A surface that mixes exposed hydrocarbon with acidic side chains and open backbone poses a chemical problem: a binder must cover the nonpolar patches while compensating polar groups for the water they lose. The target here is an AraC family ligand binding domain-containing protein from Oenococcus oeni, and the binder is a nanobody. All structures and changes in binding come from computational prediction, with none measured at the bench.

Target sequence: VLDWNLNFFGGHTQKVDDTWIVPLNKHQAFELIFVVNGQEIVNFEHDSYLLNSGDFVLIPPGFIHTVSALKNLTYFCFHFDIDDPSFVVGLIQNSPIYFPKDSSVNQEITPIIEDMNKMISSKVYSFEDKMNLQIYLSKMLLKFNSLINKQPTVIGSSQSKYAKTISEMIKNEFNDHGLYFATRFLNGPDNQKIQV

Starting nanobody: QVQLVESGGGLVQAGDSLRLACAASGITGSIIAMGWFRQAPGKEREYIARIYWRIGVTYYADSVKGRYTISRDNAKNTAYLQMNSLKPEDTANYYCAAKLFYSDSSSGRLFDYWGQGTQVTVSS

Here is the predicted structure of the unmutated complex.
């Protein structure tokens, strides 16, 4: 019996100018950001990643971040969640954030990302489009699980307790931020100008 | 409190080089980026360059590309602007700016902290 919900909160592709910035942000969903062209910088409190064309990042729920365009940026991003605490905590613990174009994980997942981008570019979504998005998202998560979410260090009920504890910590940090996230990302590109 | 102090300005001849420094103090977190702006008499403040602190990536305005180099010293919380082949039109007051990770800038501004400026005068 399936005992989880897998949700897709939409996505978009946008070209932005070289001064574009999304201010400090966090959200309860995973976010995948794929660089179609140009360069983007993703900043966390203690880490920063330069993304070139074909690179992507997977931002875990709760990770406070800001992003900046650097040069000629066109990006595709989408948000999703799954209410399976074991999978979420396992992915957070074991996944890198950054996936450069020439990495094996990137090369396996990018065809799925590109197909999702094509589907999301449509303004009208048929039943088939919605079903295919669900299939591709599920396929992507299955590949992440097999490639990144390795055997837990604990077994059985110990895994569930540990994952539940971390998941509860993450949820408690985020209860009031879902609306801010949805407004900024689901309404399309952030048009904020650089202010001096 | 966060303070930015510029130094290294002065009077030079056209064709000379000059290096500006901006020392940041009172930093209570991670620097995201530091940058330089300039303002000539009677003109609006002009963006010049920025450096993203942790990874060292730089971005330059077209007006100074190839002549100016921005760099940083992480240990000293100091950004530098190396200015080569100076021209009289580079005469301006030069301002340092910074953005910190937890700065008061939920508004999306590129920079939130500013220095007092240092004057650069280039004579012909």
């Amino acid at each position: 019996v399936l005992d989880w919900n897998l949700n897709f909160f939409g996505g978009h592709t946008q070209k932005v100018d070289d001064t574009w910035i999304v201010p400090l942000n966090k959200h309860q969903a995973f976010e995948l950001i794929f660089v179609v062209n140009g360069q983007e910088i993703v900043n966390f409190e203690h880490d920063s990643y330069l993304l070139n064309s074909g690179d992507f990042v997977l931002i875990p729920p709760g990770f406070i971040h800001t992003v900046s365009a650097l040069k000629n940026l066109t990006y595709f991003c989408f948000h999703f969640d799954i209410d399976d605490p074991s999978f979420v905590v396992g992915l957070i613990q074991n996944s890198p954030i950054y996936f450069p174009k020439d990495s094996s994980v990137n090369q396996e997942i990018t065809p799925i990302i590109e197909d999702m981008n094509k589907m999301i570019s449509s303004k009208v979504y048929s039943f088939e489009d919605k079903m295919n998005l669900q299939i591709y998202l599920s396929k992507m998560l299955l590949k992440f699980n097999s490639l990144i979410n390795k055997q837990p260090t604990v077994i059985g009920s110990s895994q569930s307790k540990y994952a539940k504890t971390i998941s509860e910590m993450i949820k408690n940090e985020f209860n009031d931020h879902g609306l801010y996230f949805a407004t900024r990302f689901l309404n399309g590109p952030d048009n904020q100008k650089i202010q001096v | 409190q966060v303070q930015l102090v510029e130094s290294g300005g002065g009077l030079v001849q056209a064709g000379d080089s000059l290096r500006l420094a901006c020392a940041a103090s009172g930093i209570t977190g991670s620097i995201i980026a530091m940058g330089w702006f300039r303002q000539a008499p009677g003109k609006e403040r002009e963006y010049i360059a920025r450096i993203y602190w942790r990874i060292g990536v730089t971005y330059y305005a077209d007006s100074v590309k190839g002549r100016y180099t921005i760099s940083r010293d992480n240990a000293k919380n100091t950004a530098y602007l190396q200015m080569n082949s100076l021209k009289p039109e580079d005469t301006a007051n030069y301002y340092c700016a910074a953005k910190l990770f937890y700065s008061d800038s939920s508004s999306g501004r590129l920079f939130d902290y500013w220095g007092q400026g240092t004057q650069v005068t280039v004579s012909s």

Numbering is sequential along each chain, without an antibody numbering scheme. Initially, the binder's CDR1 meets target Asn43 and Glu45, CDR2 spans a surface including target Asp18, Ile41, Ser48 and Leu70, and CDR3 reaches target Ile21, Leu24, Phe44, Glu45 and Ile64. All mutations are in the binder, and each variant is compared with its parent, the best design up to that point.

In CDR3, p.Tyr102Asp is predicted to improve binding. The tyrosine lies against target Leu24 and Glu45 and hydrogen-bonds to the latter, whereas aspartate only grazes Leu24. Binder Arg54 gains a hydrogen bond to target Ser48, but the contacts do not readily explain the benefit. This variant becomes the parent.

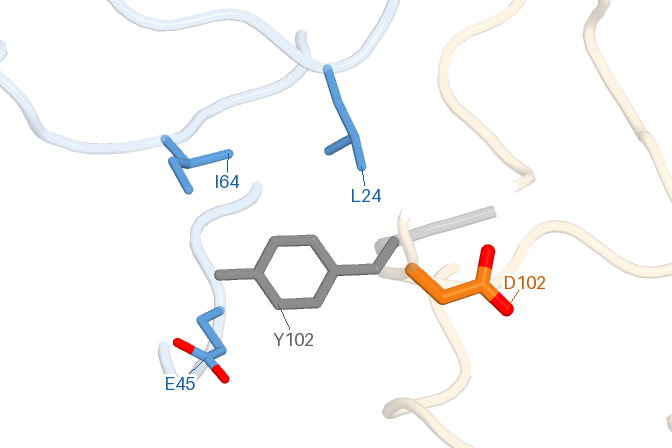
The p.Tyr102Asp site with target Leu24, Glu45 and Ile64, showing the old side chain in gray, the new in orange and target residues in blue. Throughout, dashed lines are the polar contacts of just the one model drawn; the description keeps to bonds found in a majority of the models.

With p.Phe101Tyr in place in CDR3, the modelled target is engaged far less well than by the parent. Both rings contact target Leu24, Phe44, Glu45 and Ile64, and the hydroxyl adds hydrogen bonds to the Glu45 and Ile64 backbone. These may not repay the cost of burying a polar group, and binder Arg54 also loses its bond to target Ser48.

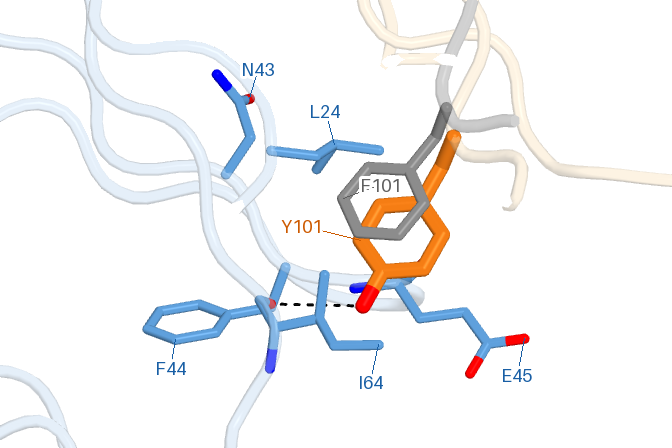
The p.Phe101Tyr site with target Leu24, Asn43, Phe44, Glu45 and Ile64.

For the variant combining p.Arg50Ser, p.Tyr59Ala and p.Ser106Thr, predicted affinity falls sharply. In CDR2, Arg50 hydrogen-bonds to the backbone of target Asp18 and Ala69, while Tyr59 bonds to Asp18 and rests on Leu70 and Lys71. Neither short replacement holds a steady contact, and the pose shifts. Position 106 in CDR3 skims target Pro23 either way, so the CDR2 losses are the likelier, though unseparated, causes.

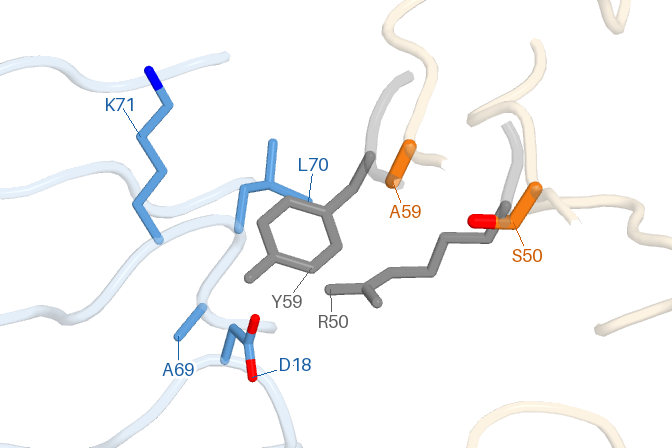
The p.Arg50Ser and p.Tyr59Ala sites with target Asp18, Ala69, Leu70 and Lys71.

In CDR2, p.Arg54Asn probably leaves the binder holding the target more tightly, according to the prediction. Arginine bonds to the backbone of target Glu45, His46 and Asp47. Asparagine bonds to the Phe44 backbone instead, keeping the Ser48 bond and contact with His46 and Asp47. A compact amide may fit this loop better, as binder Ile55 and Val57 now reach target Tyr49 and Leu50, respectively. The mutation is carried forward.

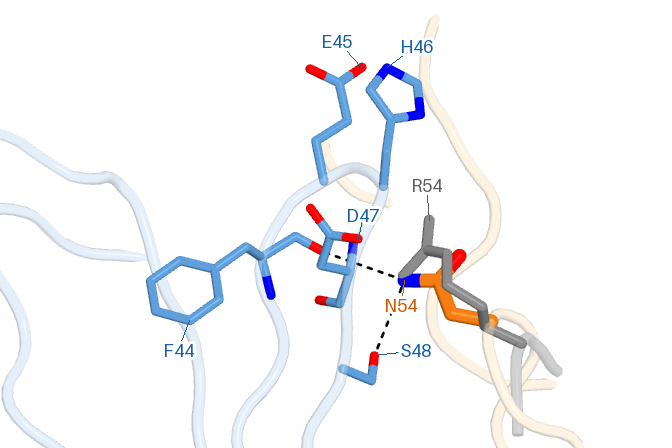
The p.Arg54Asn site with target Phe44, Glu45, His46, Asp47 and Ser48.

The form carrying p.Phe101Gln, p.Gly108Ser and p.Arg109His is computed to perform far worse than the parent. No reliable bound arrangement emerges, so new contacts cannot be assigned. In the parent, binder Gly108 and Arg109 only brush the target near Ile21, making loss of the well-packed Phe101 ring the plausible, but not isolated, cause.

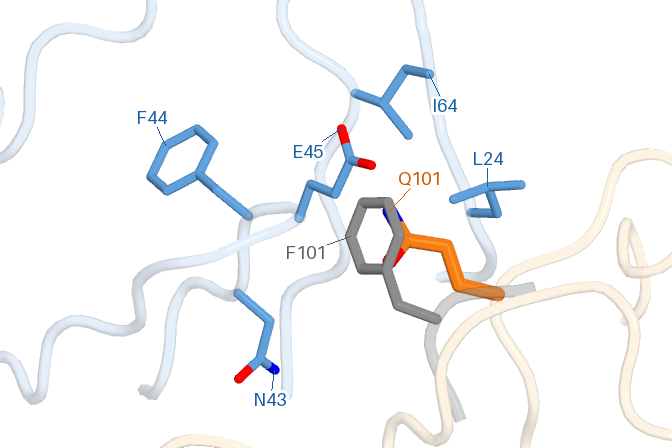
The p.Phe101Gln site with target Leu24, Asn43, Phe44, Glu45 and Ile64.

With p.Gly108Asn introduced, predicted affinity holds about steady. Both glycine and asparagine make only glancing contact with target Ile21 and Pro23, suggesting room at this edge of CDR3. The parent is retained.

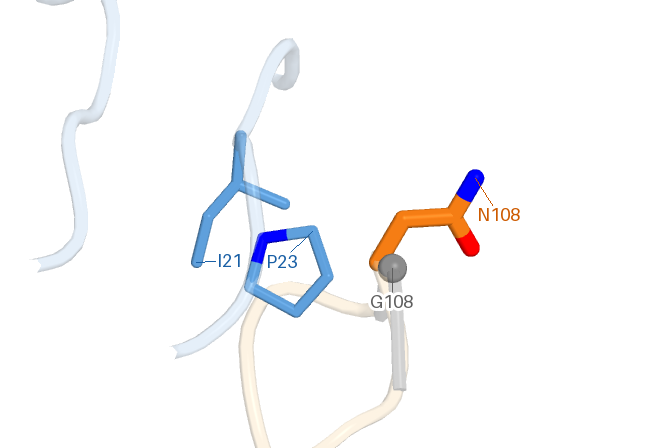
The p.Gly108Asn site with target Ile21 and Pro23.

Together, p.Ser30Lys, p.Ile32Leu and p.Tyr59Ala weaken modelled binding. In CDR1, Lys30 lies along target Glu45 and His46 but lacks the serine's hydrogen bond to Glu45, while Leu32 preserves contact with target Asn43 and Thr66. Ala59 gives up target Asp18 and Lys71 and scarcely reaches Leu70. Either lost hydrogen bond could contribute.

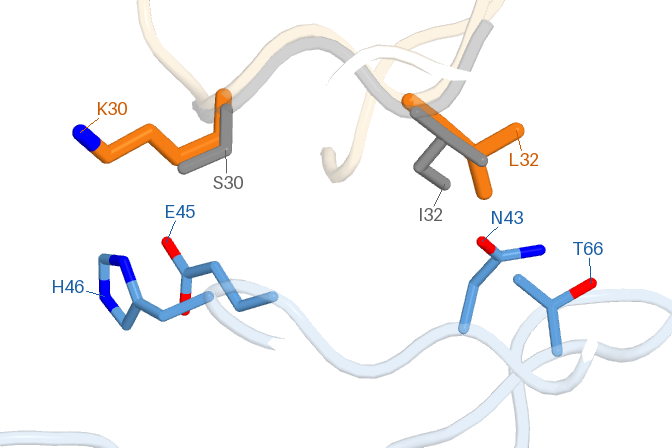
The p.Ser30Lys and p.Ile32Leu sites with target Asn43, Glu45, His46 and Thr66.

With p.Lys99Arg in place in CDR3, the target is predicted to be engaged about as well as by the parent, which is kept. Lysine rests on target Ile21, whereas arginine lightly touches Ile21, Pro23, Leu24 and Thr66. The two long cations appear interchangeable here.

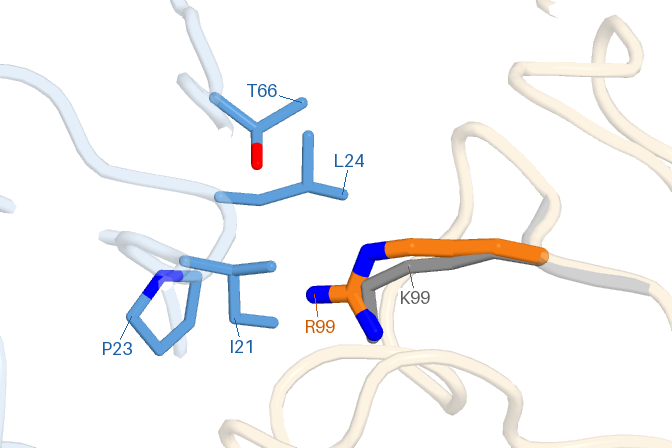
The p.Lys99Arg site with target Ile21, Pro23, Leu24 and Thr66, the old binder overlaid on the new pose.

For the p.Asn54Arg, p.Asp102Tyr and p.Gly108Asn variant, computed affinity drops steeply. Arg54 lacks the asparagine's bonds to target Phe44 and Ser48, Tyr102 regains target Glu45, and Asn108 meets target Asn187. Because p.Gly108Asn alone is neutral, reversal of the two earlier gains probably accounts for the decline.

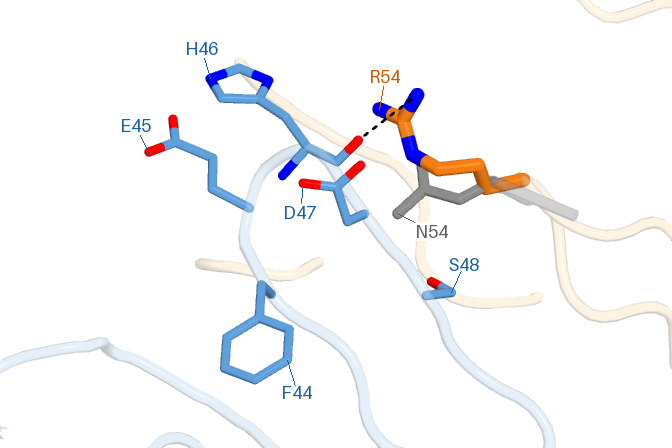
The p.Asn54Arg site with target Phe44, Glu45, His46, Asp47 and Ser48.

By prediction, p.Arg50Tyr leaves the binder gripping the target much less tightly. Arginine's bonds to the backbone of target Asp18 and Ala69 disappear, and tyrosine finds no stable partner. Bulk alone seems unable to replace a flexible side chain that donates several hydrogen bonds.

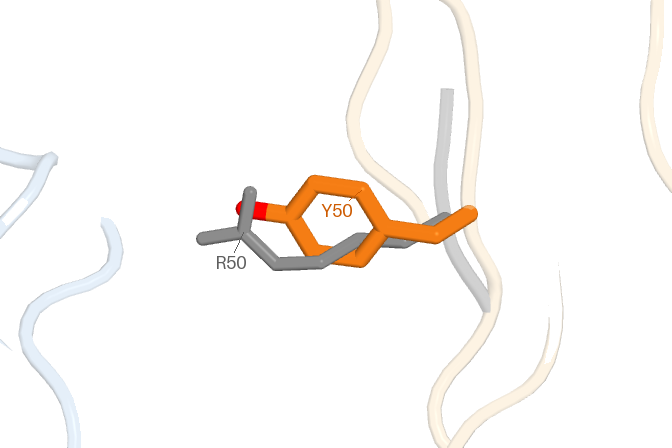
The p.Arg50Tyr site, with the old binder overlaid on the new pose and no target residue near enough to draw.

The form combining p.Lys99Arg, p.Ser105Asn and p.Gly108Asn performs better than the parent in the model. Arg99 keeps lysine's contact with target Ile21, Asn105 gives up serine's contact with target Leu24, and Asn108 settles onto target Pro23. Binder Ser106 now contacts Leu24 and bonds to its backbone, while binder Leu110 reaches target Thr19. The mutations at 99 and 108 are individually neutral, so the gain may arise from Asn105 or from the combination. All three pass into the new parent.

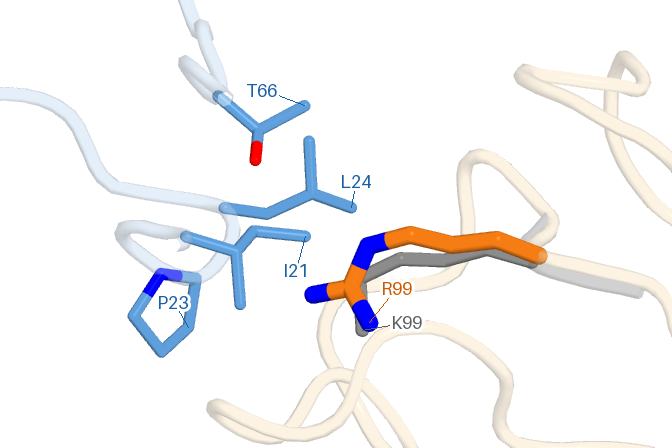
The p.Lys99Arg site with target Ile21, Pro23, Leu24 and Thr66.

With p.Arg99Glu introduced, expected affinity falls. Glutamate leaves target Ile21 and merely grazes Leu24 and Thr66. The pose shifts, costing binder Arg50 its bond to target Asp18 and binder Tyr52 its contacts with target Ser68 and Leu70. Since lysine and arginine both serve, length or positive charge may matter.

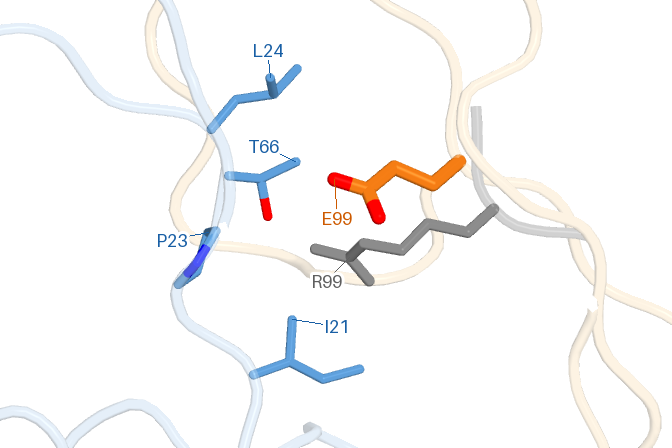
The p.Arg99Glu site with target Ile21, Pro23, Leu24 and Thr66.

The mutation p.Phe101Val greatly weakens predicted binding, and no dependable pose is obtained. Valine is nonpolar but presumably too short to span target Leu24, Phe44, Glu45 and Ile64 as phenylalanine does. Alongside the tyrosine result, this suggests that both size and nonpolar character count.

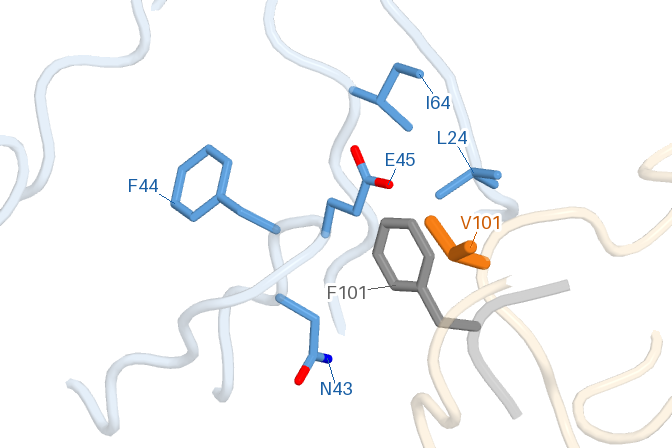
The p.Phe101Val site with target Leu24, Asn43, Phe44, Glu45 and Ile64.

With p.Ser106Thr in place, modelled engagement roughly matches that of the parent, which stands. Threonine loses the serine's packing and backbone bond at target Leu24 and only skims Pro23, while binder Tyr59 gains target Lys71. The Leu24 bond thus appears dispensable.

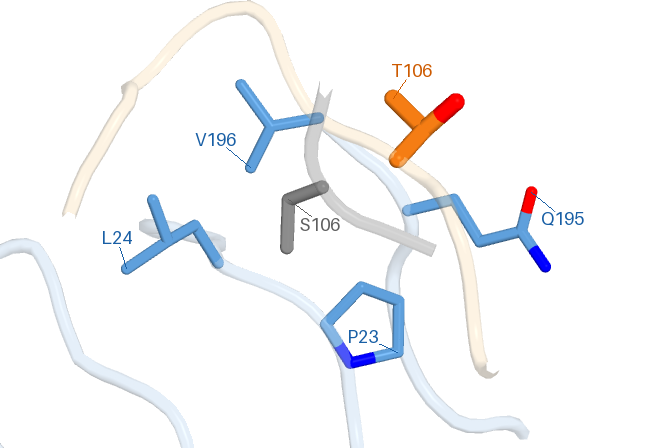
The p.Ser106Thr site with target Pro23, Leu24, Gln195 and Val196.

For the p.Leu110Phe variant in CDR3, predicted affinity falls markedly. Leucine sits on target Thr19, whereas phenylalanine moves to Ile21. Binder Arg50 loses its bond to target Asp18, and framework residues pick up target Ile194 and Val196. The larger ring may disturb the seating of the neighboring loops.

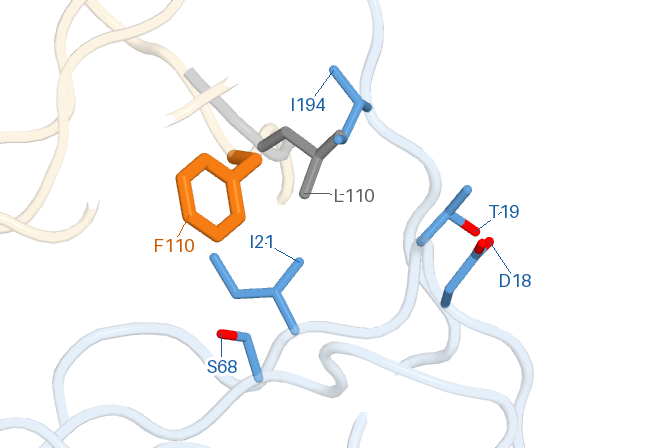
The p.Leu110Phe site with target Asp18, Thr19, Ile21, Ser68 and Ile194.

The model indicates that p.Ser106Lys leaves the binder attached much less tightly. Lysine makes only slight contact with target Pro23 and Leu24, and binder Asn54 loses its backbone bonds to target Phe44 and Asp47. Threonine forfeits the Leu24 bond without penalty, so lysine's length or charge is the more plausible liability.

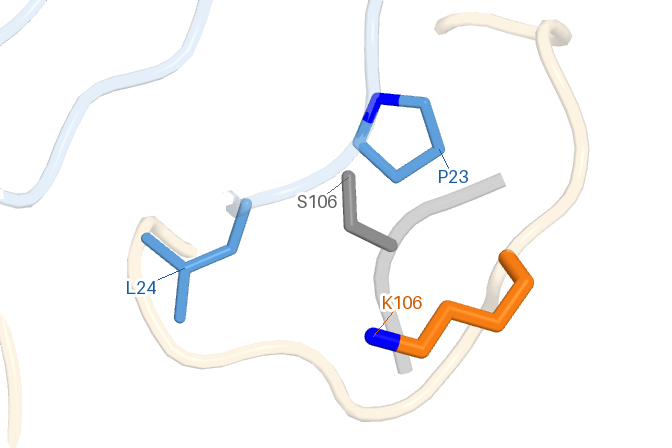
The p.Ser106Lys site with target Pro23 and Leu24, the old binder overlaid on the new pose.

Against the target, the p.Ile55Val form is computed to perform far worse than the parent. In CDR2, isoleucine covers target Ile41, Ser48 and Tyr49, but valine, one carbon smaller, retains only Ile41. Binder Arg50 and Asn54 also lose backbone bonds to target Ala69 and Phe44, respectively, suggesting that this packing steadies the whole loop.

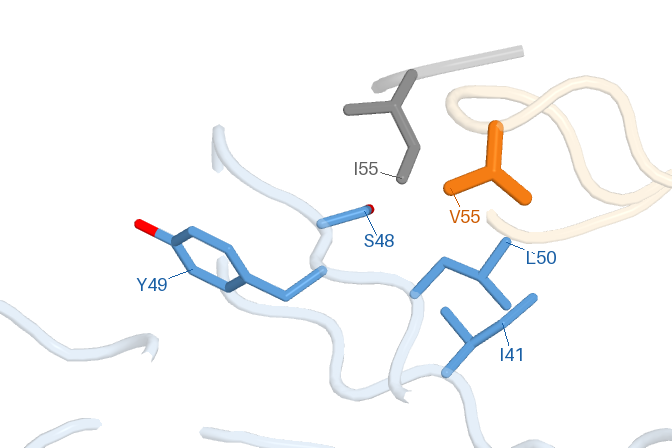
The p.Ile55Val site with target Ile41, Ser48, Tyr49 and Leu50.

The best design overall carries p.Arg54Asn, p.Lys99Arg, p.Tyr102Asp, p.Ser105Asn and p.Gly108Asn. It is predicted to bind far better than the starting nanobody, with a confidently modelled interface.

Final nanobody: QVQLVESGGGLVQAGDSLRLACAASGITGSIIAMGWFRQAPGKEREYIARIYWNIGVTYYADSVKGRYTISRDNAKNTAYLQMNSLKPEDTANYYCAARLFDSDNSSNRLFDYWGQGTQVTVSS

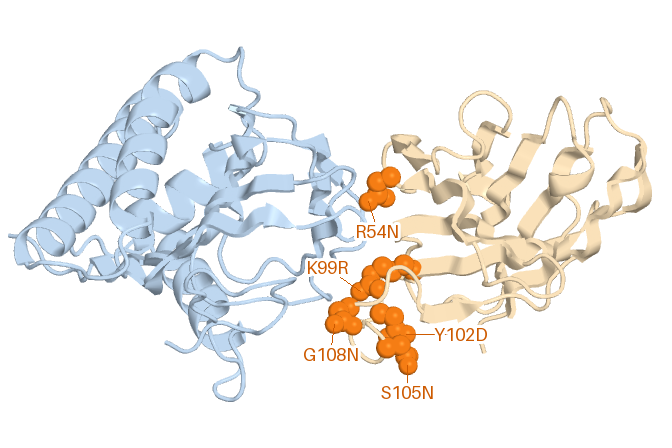
The final complex, with the target in pale blue, the binder in pale orange and side chains differing from the start as orange spheres.

The predictions favor a binder that fits nonpolar side chains closely to this target: phenylalanine at 101 against target Leu24, Phe44, Glu45 and Ile64, isoleucine at 55 across Ile41, Ser48 and Tyr49, and leucine at 110 on Thr19. Around these, they favor hydrogen-bond donors of suitable reach, with Arg50 meeting the target's Asp18 and Ala69 backbone and the shorter Asn54 meeting its Phe44–Ser48 segment. Binder Tyr59 and Ser30 also appear worth keeping, although they are altered only in combinations. In CDR3, the preference is for a long cation at 99, aspartate over tyrosine at 102 and a small hydroxyl side chain at 106, with asparagines at 105 and 108 helpful as part of a set. The changes to avoid are a hydroxyl or a smaller side chain at 101, shortening at 55, an aromatic ring at 50 or 110, glutamate at 99 and lysine at 106.